# Nanobody design against a Ralstonia solanacearum transporter

The target is a transporter from the bacterium Ralstonia solanacearum, and the sequence used may cover just one domain. The site consists of several strands and their adjoining loops. The binder is a 124-residue nanobody.

Target sequence: TPPAPALPLQQPTGSGFFAVQPGLTWLYPTDPAVFFGSISYLHNFERKDVSLSLVDGSKEFLGNVKAGDIIGLNFGMGLALNERAAFSIGYDQSIIGPTTQNGQRVPGSVRTILGTLLVGYSYRISPKMTLNLSVGAGLTRDTPDLTVTLRLPITF

Starting nanobody: QVQLQESGGGLVQAGDSLRLSCAASGRISSTDAMGWFRQAPGKEREFVAGIYLLPGYTHYADFVKGRFTISRDNVKNTVYLQMNSLKPEDTAVYYCAAGDARRGHPFGGFPDYWGQGTQVTVSS

Backbone model:
């Protein structure tokens, strides 16, 4: 019986992957709007001689493994409607490269493009309580079609 | 988590000046803004002045035009409100506030963090 897709018993304990993520963030306020954006690149370093610990106590040798690099983009605008209400619109994109093993793309590992159009609304109910509503619409096939988030932060 | 501590309030005469300070402890993001609100007895809390931490831009409510100046100490996560030509109408509790600047000017109207407040009383 081939082993089931194994639960990694020691991931990432004792064998974490190393990465660097340079990035740039900017913010340009106007009255009443603020424009913002960021771009980043996460570079994953290849790990050599990687093994997985299987649930039966044995180890499976994978060789040299490199997680895909990630390009991140985010930009948008926030707009104060009045002293109690704000609106925002933005876009968040991530481009995730495939994982490679011994220099070869792992079967089934593909580039993933996540893109979300975000629309937000905030309303100050009281000095200590704010309502936040966020709607995300997926613009790529790998992104969920619709996400709705409702938050109610309370300051004590 | 951010904690804000105001200081510098007190009792002064009309025409005098005061300088309020607000020290922030904890993580402050480069996309944050800090500022001041005030609340007089019987009134709603209102915006006074704000400053965007990354670019240093400042904004003021119309009612304090020309009399108050907000500034920051880049080294110490501290903002100041210099209040000149004080009037009895400026009597209020002044609150330091901080929040995400990306919600619009000045904080999308909604700071995420508040200080405890410092009383400013201007007698005639």
């Amino acid at each position: 019986t081939p082993p089931a897709p194994a639960l990694p018993l020691q991931q990432p304990t004792g064998s974490g992957f190393f990465a660097v993520q340079p990035g740039l963030t900017w913010l340009y306020p106007t009255d009443p709007a603020v424009f913002f954006g960021s771009i980043s690149y996460l570079h994953n370093f290849e790990r050599k001689d990687v093994s997985l610990s299987l649930v039966d106590g044995s180890k499976e040798f994978l060789g040299n493994v490199k997680a895909g690099d990630i390009i991140g983009l985010n930009f948008g605008m926030g707009l104060a409607l009045n002293e109690r209400a704000a609106f925002s619109i933005g876009y968040d994109q991530s481009i995730i490269g495939p994982t490679t093993q011994n220099g070869q793309r792992v079967p089934g590992s593909v580039r993933t493009i996540l893109g979300t159009l975000l629309v937000g609304y905030s309303y100050r109910i009281s000095p200590k309580m704010t309502l936040n509503l966020s709607v995300g619409a997926g613009l790529t096939r790998d992104t969920p079609d619709l996400t709705v988030t409702l938050r109610l932060p309370i300051t004590f | 988590q951010v904690q804000l501590q105001e200081s510098g309030g007190g009792l002064v005469q009309a025409g005098d000046s005061l300088r309020l300070s607000c020290a922030a402890s904890g993580r402050i993001s480069s996309t944050d803004a800090m500022g001041w609100f005030r609340q007089a007895p019987g009134k709603e809390r209102e915006f006074v002045a704000g400053i965007y931490l990354l670019p240093g831009y400042t904004h003021y409510a119309d009612f304090v035009k020309g009399r108050f100046t907000i500034s920051r100490d880049n080294v110490k996560n501290t903002v100041y409100l210099q209040m000149n030509s004080l009037k009895p109408e400026d009597t209020a509790v002044y609150y330091c506030a901080a929040g995400d600047a990306r919600r619009g000017h000045p904080f999308g109207g909604f700071p995420d963090y508040w200080g405890q407040g410092t009383q400013v009383t201007v007698s005639s």

All structures and binding effects here are inferred by computation, not observed. Numbering runs sequentially along each chain and follows no antibody scheme. Replacements are always in the binder, and each mutant is built on the baseline, the best design up to that point.

## 1. Arg103Tyr and Gly104Phe

Both replacements put aromatic rings into CDR3. The starting design has no reliable placement on the target, so the old residues have no known partners. Predicted affinity is lower than the baseline's. The mutant also lacks a reliable placement, leaving no contacts to explain the drop.

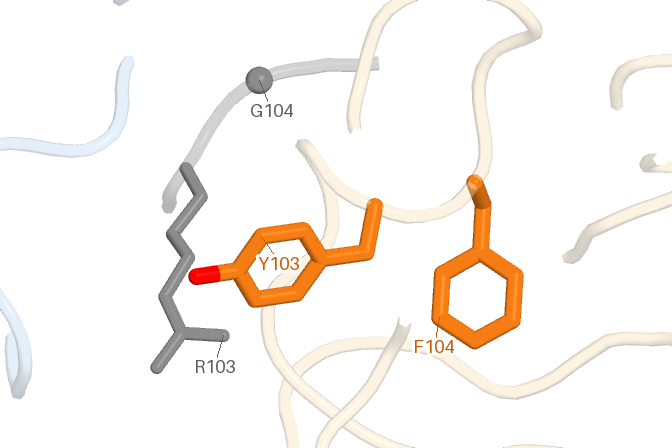
Arg103Tyr and Gly104Phe, with the old binder overlaid on the new pose and no target residue near enough to draw; close-ups show old side chains gray, new ones orange and target residues blue. In every panel, a dashed line is a polar contact in that particular model; the discussion ignores those that don't recur across predictions.

## 2. Tyr52Trp and Phe110Leu

A CDR2 ring grows and a CDR3 ring becomes aliphatic, neither having known contacts. Set against the baseline, this mutant is predicted to be a weaker binder. Its position remains uncertain, and the two effects cannot be separated.

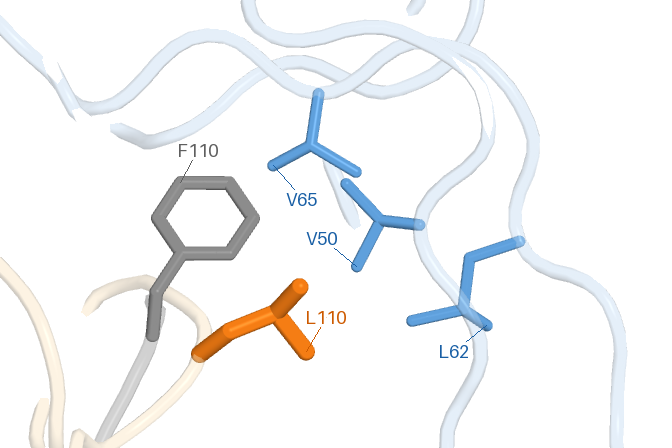
Phe110Leu near target Val50, Leu62 and Val65, with the old binder overlaid on the new pose.

## 3. Arg102Met and Phe110Leu

Leu110 is now paired with the removal of a positive charge in CDR3, again where no partners are established. The modelled complex appears less stable than the baseline. No dependable pose emerges to show why.

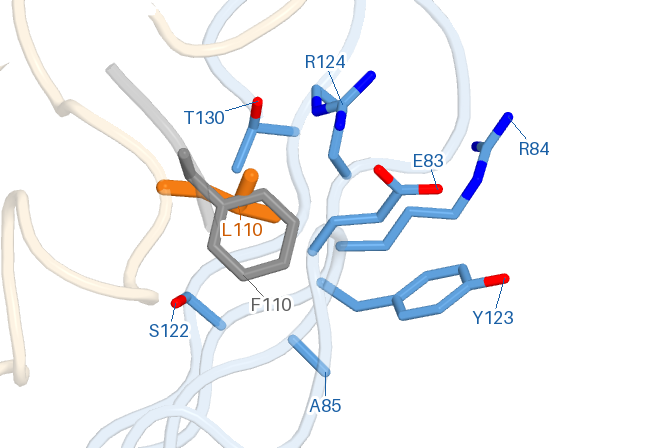
Phe110Leu near target Arg84, Ser122, Tyr123 and Arg124.

## 4. Pro55Val and Phe110Thr

These replacements free the CDR2 backbone from a proline and put a small polar residue in CDR3. Neither old residue has an assignable contact. With both in place, predicted binding rises, and the mutant becomes the baseline.

A credible pose appears, with Val55 against target Pro29 and Thr110 against target Ser122 and Tyr123. Valine plausibly suits the nonpolar proline ring, and threonine the partly polar strand, but neither can be credited alone.

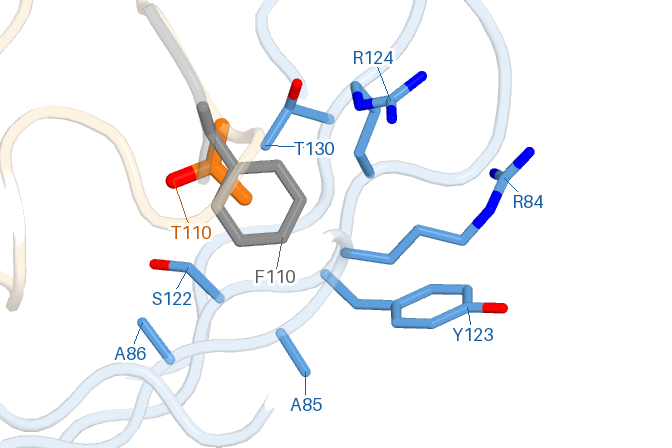
Phe110Thr among target Arg84, Ser122, Tyr123 and Arg124.

## 5. Tyr57Lys

Tyr57 in CDR2 rests against target Pro29. The lysine mutant has higher computed affinity than the baseline and is carried forward.

Lys57 keeps that packing and adds a hydrogen bond to the Pro29 backbone. The gain probably comes from a flexible chain that lies along the ring while its amine reaches the carbonyl.

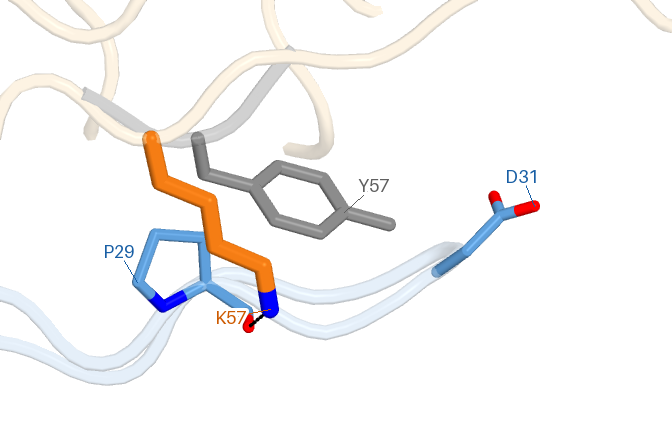
Tyr57Lys beside target Pro29 and Asp31.

## 6. Phe107Leu and Gly108Ala

In CDR3, Phe107 has no consistent partner, while Gly108 grazes target Ala80 and the stretch from Asn82 to Ala85. The mutant is expected to bind more weakly than the baseline.

Leu107 finds no lasting contact, and Ala108 only brushes target Glu83. Binder His59 loses its packing on target Asp31, and binder His105 its backbone hydrogen bond with target Pro32, suggesting a shift beyond the replaced positions.

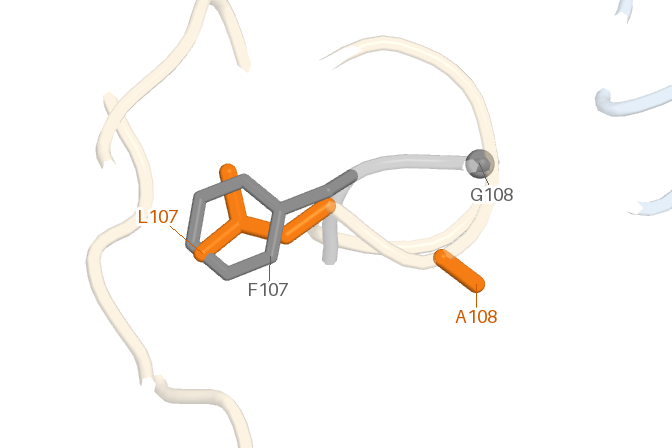
Phe107Leu and Gly108Ala, with the old binder overlaid on the new pose and no target residue within drawing range.

## 7. Gly108Ala

This replacement alone adds a methyl group where glycine skims the target from Ala80 to Ala85. The predicted complex appears less stable than the baseline.

Ala108 forms a backbone hydrogen bond with target Arg84, but the one between binder His105 and target Pro32 is lost. In this version of CDR3, alanine may gain one hold at the expense of another.

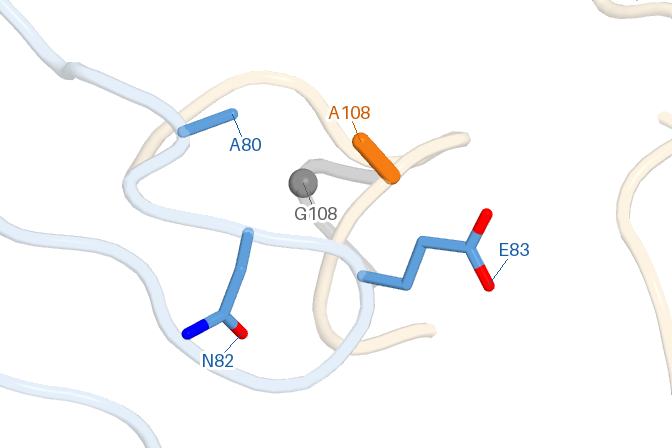
Gly108Ala near target Ala80, Asn82 and Glu83.

## 8. Pro106Leu and Pro111Gly

Both CDR3 prolines are replaced. Pro106 has no persistent contact, while the Pro111 backbone hydrogen-bonds to target Thr130. Predicted binding falls sharply.

The mutant can no longer be placed reliably. Prolines restrict the backbone, so the loop may have lost its shape, though this pair cannot show which matters.

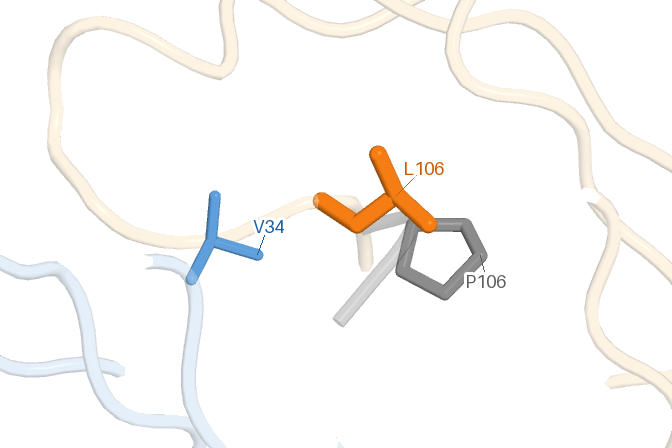
Pro106Leu near target Val34, with the mutant overlaid on the earlier pose.

## 9. Asp112Glu and Tyr113Arg

At the end of CDR3, Asp112 hydrogen-bonds to target Asn132 and packs against Pro153. Tyr113 lightly touches target Arg151 and Thr155. The mutant's modelled affinity is lower than the baseline's.

Glu112 only grazes Asn132, and Arg113 has no regular partner. The longer acid may overshoot its hydrogen bond, and arginine may be repelled by Arg151.

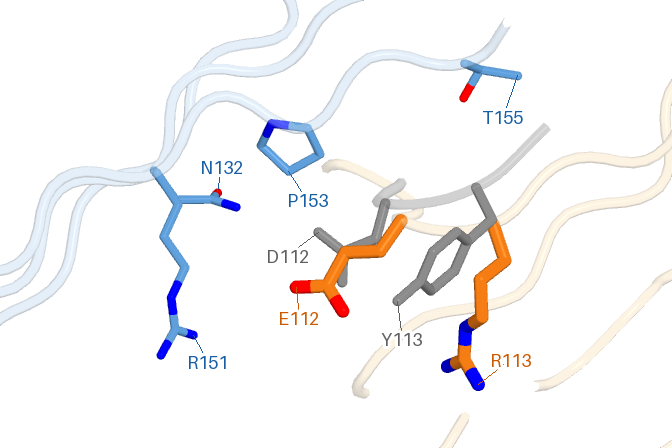
Asp112Glu and Tyr113Arg near target Asn132, Arg151, Pro153 and Thr155.

## 10. Phe107Leu

Phe107, which makes no sustained target contact in this baseline, is now replaced alone. The mutant is predicted to be a much weaker binder.

It has no trustworthy pose. Contacts do not explain the loss, but the ring may help organize CDR3 in a way leucine cannot.

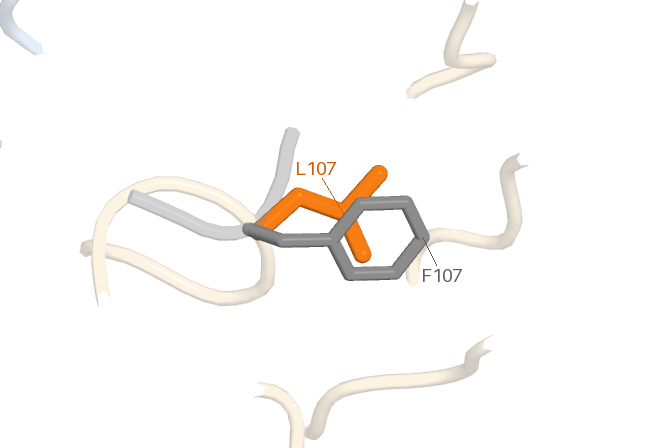
Phe107Leu, with the mutant overlaid on the earlier pose and no target residue close enough to show.

## 11. Pro106Leu

Pro106 also lacks a consistent partner and is here replaced by itself. The computed complex appears far less stable than the baseline.

Leu106 gains no lasting contact, and the nanobody sits differently on the target. This replacement could account for the large loss in mutant 8, probably by removing a constraint on loop shape.

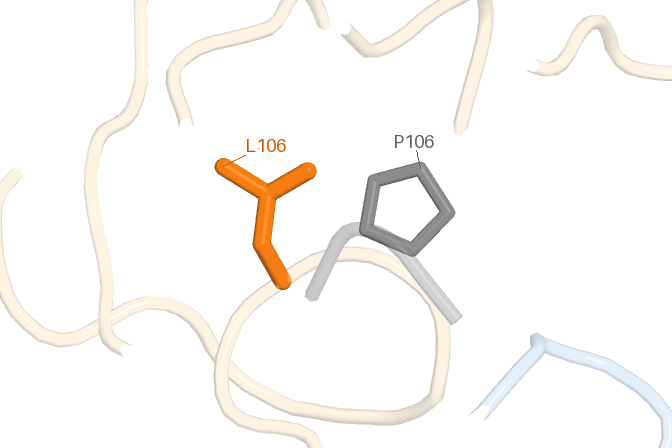
Pro106Leu, with the old binder overlaid on the new pose and no target residue near enough to draw.

## 12. Asp112Ile and Tyr113Trp

Both replacements are hydrophobic. Asp112 contacts target Asn132 and Pro153, while Tyr113 brushes target Arg151 and Thr155. With the pair in place, expected binding falls steeply.

No reliable pose remains. Isoleucine cannot make aspartate's side-chain hydrogen bond to Asn132, a likely cost, although tryptophan's bulk may contribute.

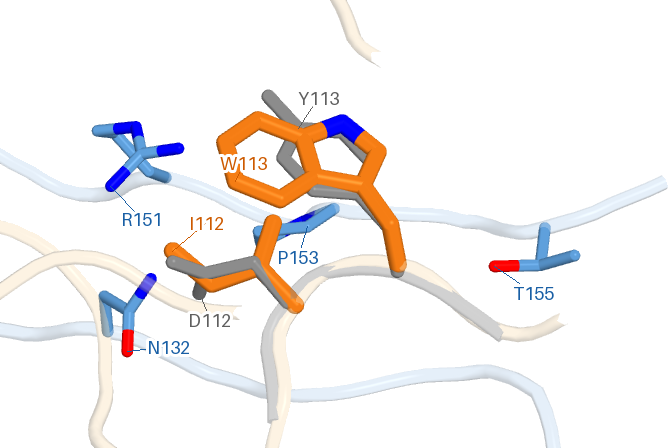
Asp112Ile and Tyr113Trp near target Asn132, Arg151, Pro153 and Thr155, with the mutant overlaid on the earlier pose.

## 13. His105Phe and Gly108Ala

His105 in CDR3 shares a backbone hydrogen bond with target Pro32, and Gly108 skims the target from Ala80 to Ala85. Predicted affinity is higher than the baseline's, and both replacements are kept.

Phe105 has no steady partner, but Ala108 nestles against target Ala80 and Ala86. Binder Arg103 gains a hydrogen bond to the target's Tyr121 backbone and packs against Asn132, while binder Phe107 reaches target Thr30. Since Gly108Ala alone was unfavorable, Phe105 seems to help indirectly, perhaps reshaping the loop so that the methyl fits.

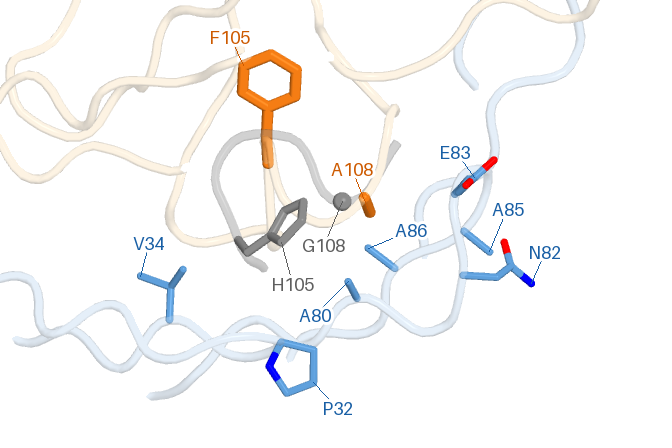
His105Phe and Gly108Ala near target Pro32, Val34, Ala80 and Ala86.

## 14. Pro111Gly

Pro111 hydrogen-bonds to target Thr130 through its backbone. The glycine mutant is predicted to bind about as well as the baseline, which stays unchanged.

Gly111 keeps that bond, so the ring seems dispensable here. Binder Arg103 loses its packing on target Asn132, and framework Trp114 its hydrogen bond to the target's Pro127 backbone, with little apparent cost.

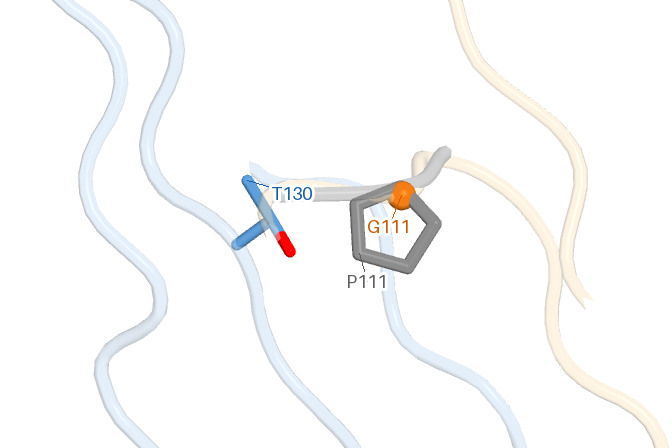
Pro111Gly beside target Thr130.

## 15. Thr110Tyr and Asp112Glu

Thr110 sits against target Arg84, Ser122, Tyr123 and Arg124. Asp112 now forms a salt bridge with target Arg151, besides contacting Asn132 and Pro153. Carrying both replacements, the modelled complex appears less stable than the baseline.

Tyr110 makes only glancing contacts, and Glu112 none that persist. Binder Arg103 releases target Tyr121 and Asn132, and binder Phe107 leaves target Ala33. The larger side chains may push CDR3 out of position, though either could be responsible.

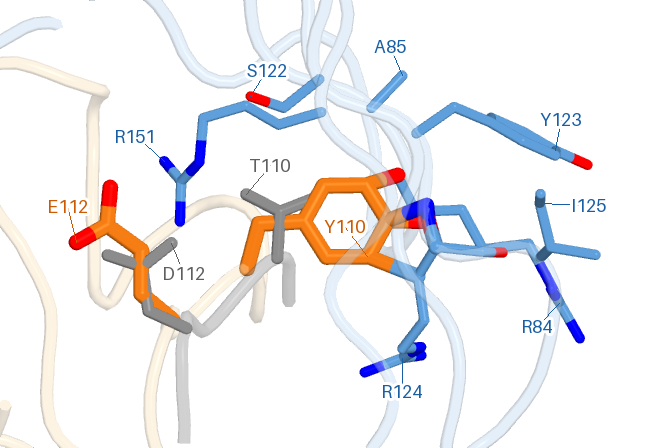
Thr110Tyr and Asp112Glu near target Arg84, Ser122, Tyr123, Arg124 and Arg151.

## 16. Val55Trp and Arg102Phe

Val55 leans on target Pro29. Arg102 lies against target Phe36 and shares a backbone hydrogen bond with target Gly78. With aromatic rings at both positions, predicted binding falls a long way.

The pose becomes unreliable. Tryptophan may crowd Pro29, or phenylalanine may fail to mimic arginine's long, flexible reach toward Phe36.

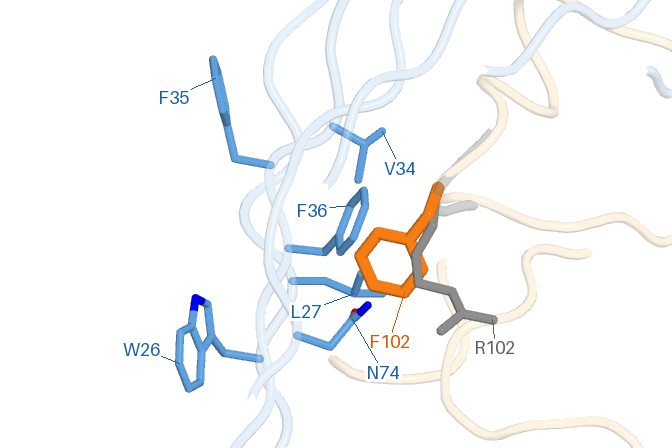
Arg102Phe near target Leu27, Val34, Phe36 and Asn74, with the mutant overlaid on the earlier pose.

## 17. Tyr52His and Arg102Gly

Tyr52 covers target Pro29 and Val34, while Arg102 engages target Phe36 and Gly78. This mutant's computed affinity is far below the baseline's.

It has no dependable placement. Histidine offers less nonpolar surface and glycine no side chain, so lost packing at either position is a plausible cause.

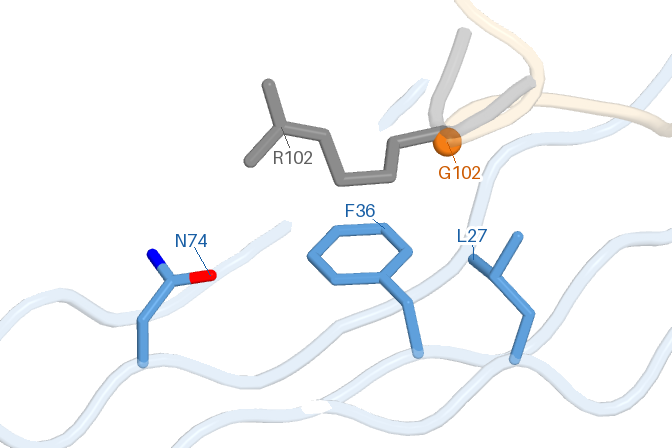
Arg102Gly near target Leu27, Phe36 and Asn74, with the mutant overlaid on the earlier pose.

## 18. Ala108Leu

Ala108 fits against target Ala80 and Ala86. Set against the baseline, the leucine mutant is a weaker binder in the prediction.

Leu108 retains only Ala80. Framework Arg45 loses its hydrogen bond to the target's Pro127 backbone, and binder Arg103 its contacts with target Tyr121 and Asn132. The space seems too shallow for leucine.

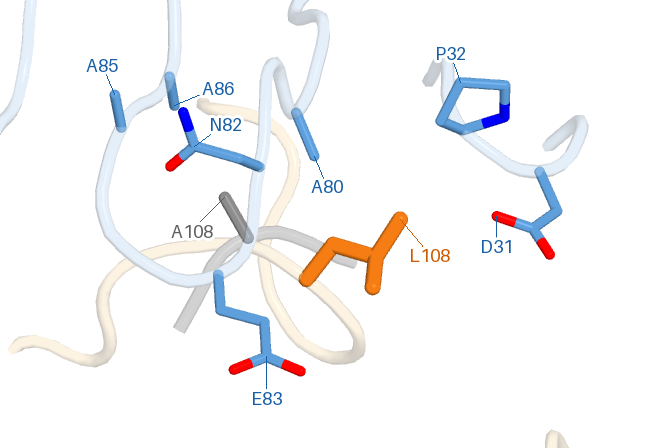
Ala108Leu near target Ala80, Asn82, Glu83 and Ala86.

## The best design

Mutant 13 is the best overall, carrying Pro55Val, Tyr57Lys, His105Phe, Gly108Ala and Phe110Thr. It is predicted to bind far better than the start, with moderate confidence in its interface.

Final nanobody: QVQLQESGGGLVQAGDSLRLSCAASGRISSTDAMGWFRQAPGKEREFVAGIYLLVGKTHYADFVKGRFTISRDNVKNTVYLQMNSLKPEDTAVYYCAAGDARRGFPFAGTPDYWGQGTQVTVSS

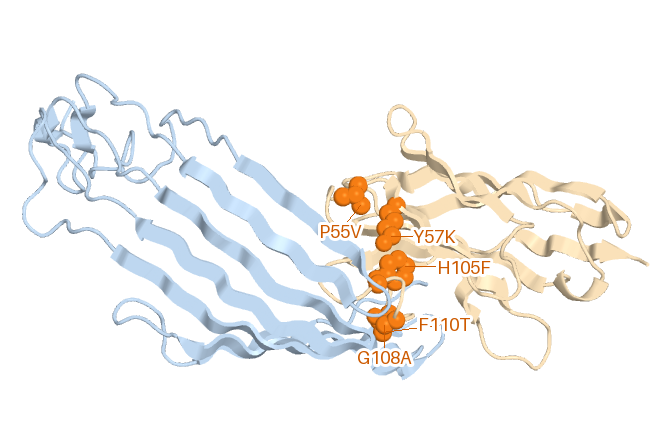
The final complex, with the target pale blue, the binder pale orange and side chains that differ from the start as orange spheres.

## What the target wants from a binder

In CDR2, the predictions favor nonpolar packing around target Pro29 from Tyr52 and Val55, with Lys57 adding a hydrogen bond to the target backbone. Binder Leu54 covers target Thr25 to Leu27.

In CDR3, they favor the long arginines at 102, against target Phe36, and 103, hydrogen-bonding to target Tyr121 and Ser122. Pro106 and Phe105 seem to shape the loop, while the ring of Phe107 finally lies along target Thr30 to Val34. Small residues suit 108 and 110, with Ala108 favored only alongside Phe105. The short acid Asp112 fits target Asn132 and Arg151, and position 111 tolerates glycine. From the framework, Glu44 pairs with target Arg84, while Arg45 and Trp114 hold target Pro127.

The predictions disfavor leucine at 106, 107 or 108. With less certainty, because these were tested in pairs, they disfavor replacing Tyr52, Arg102 or Asp112, and bulky rings at 55 or 110.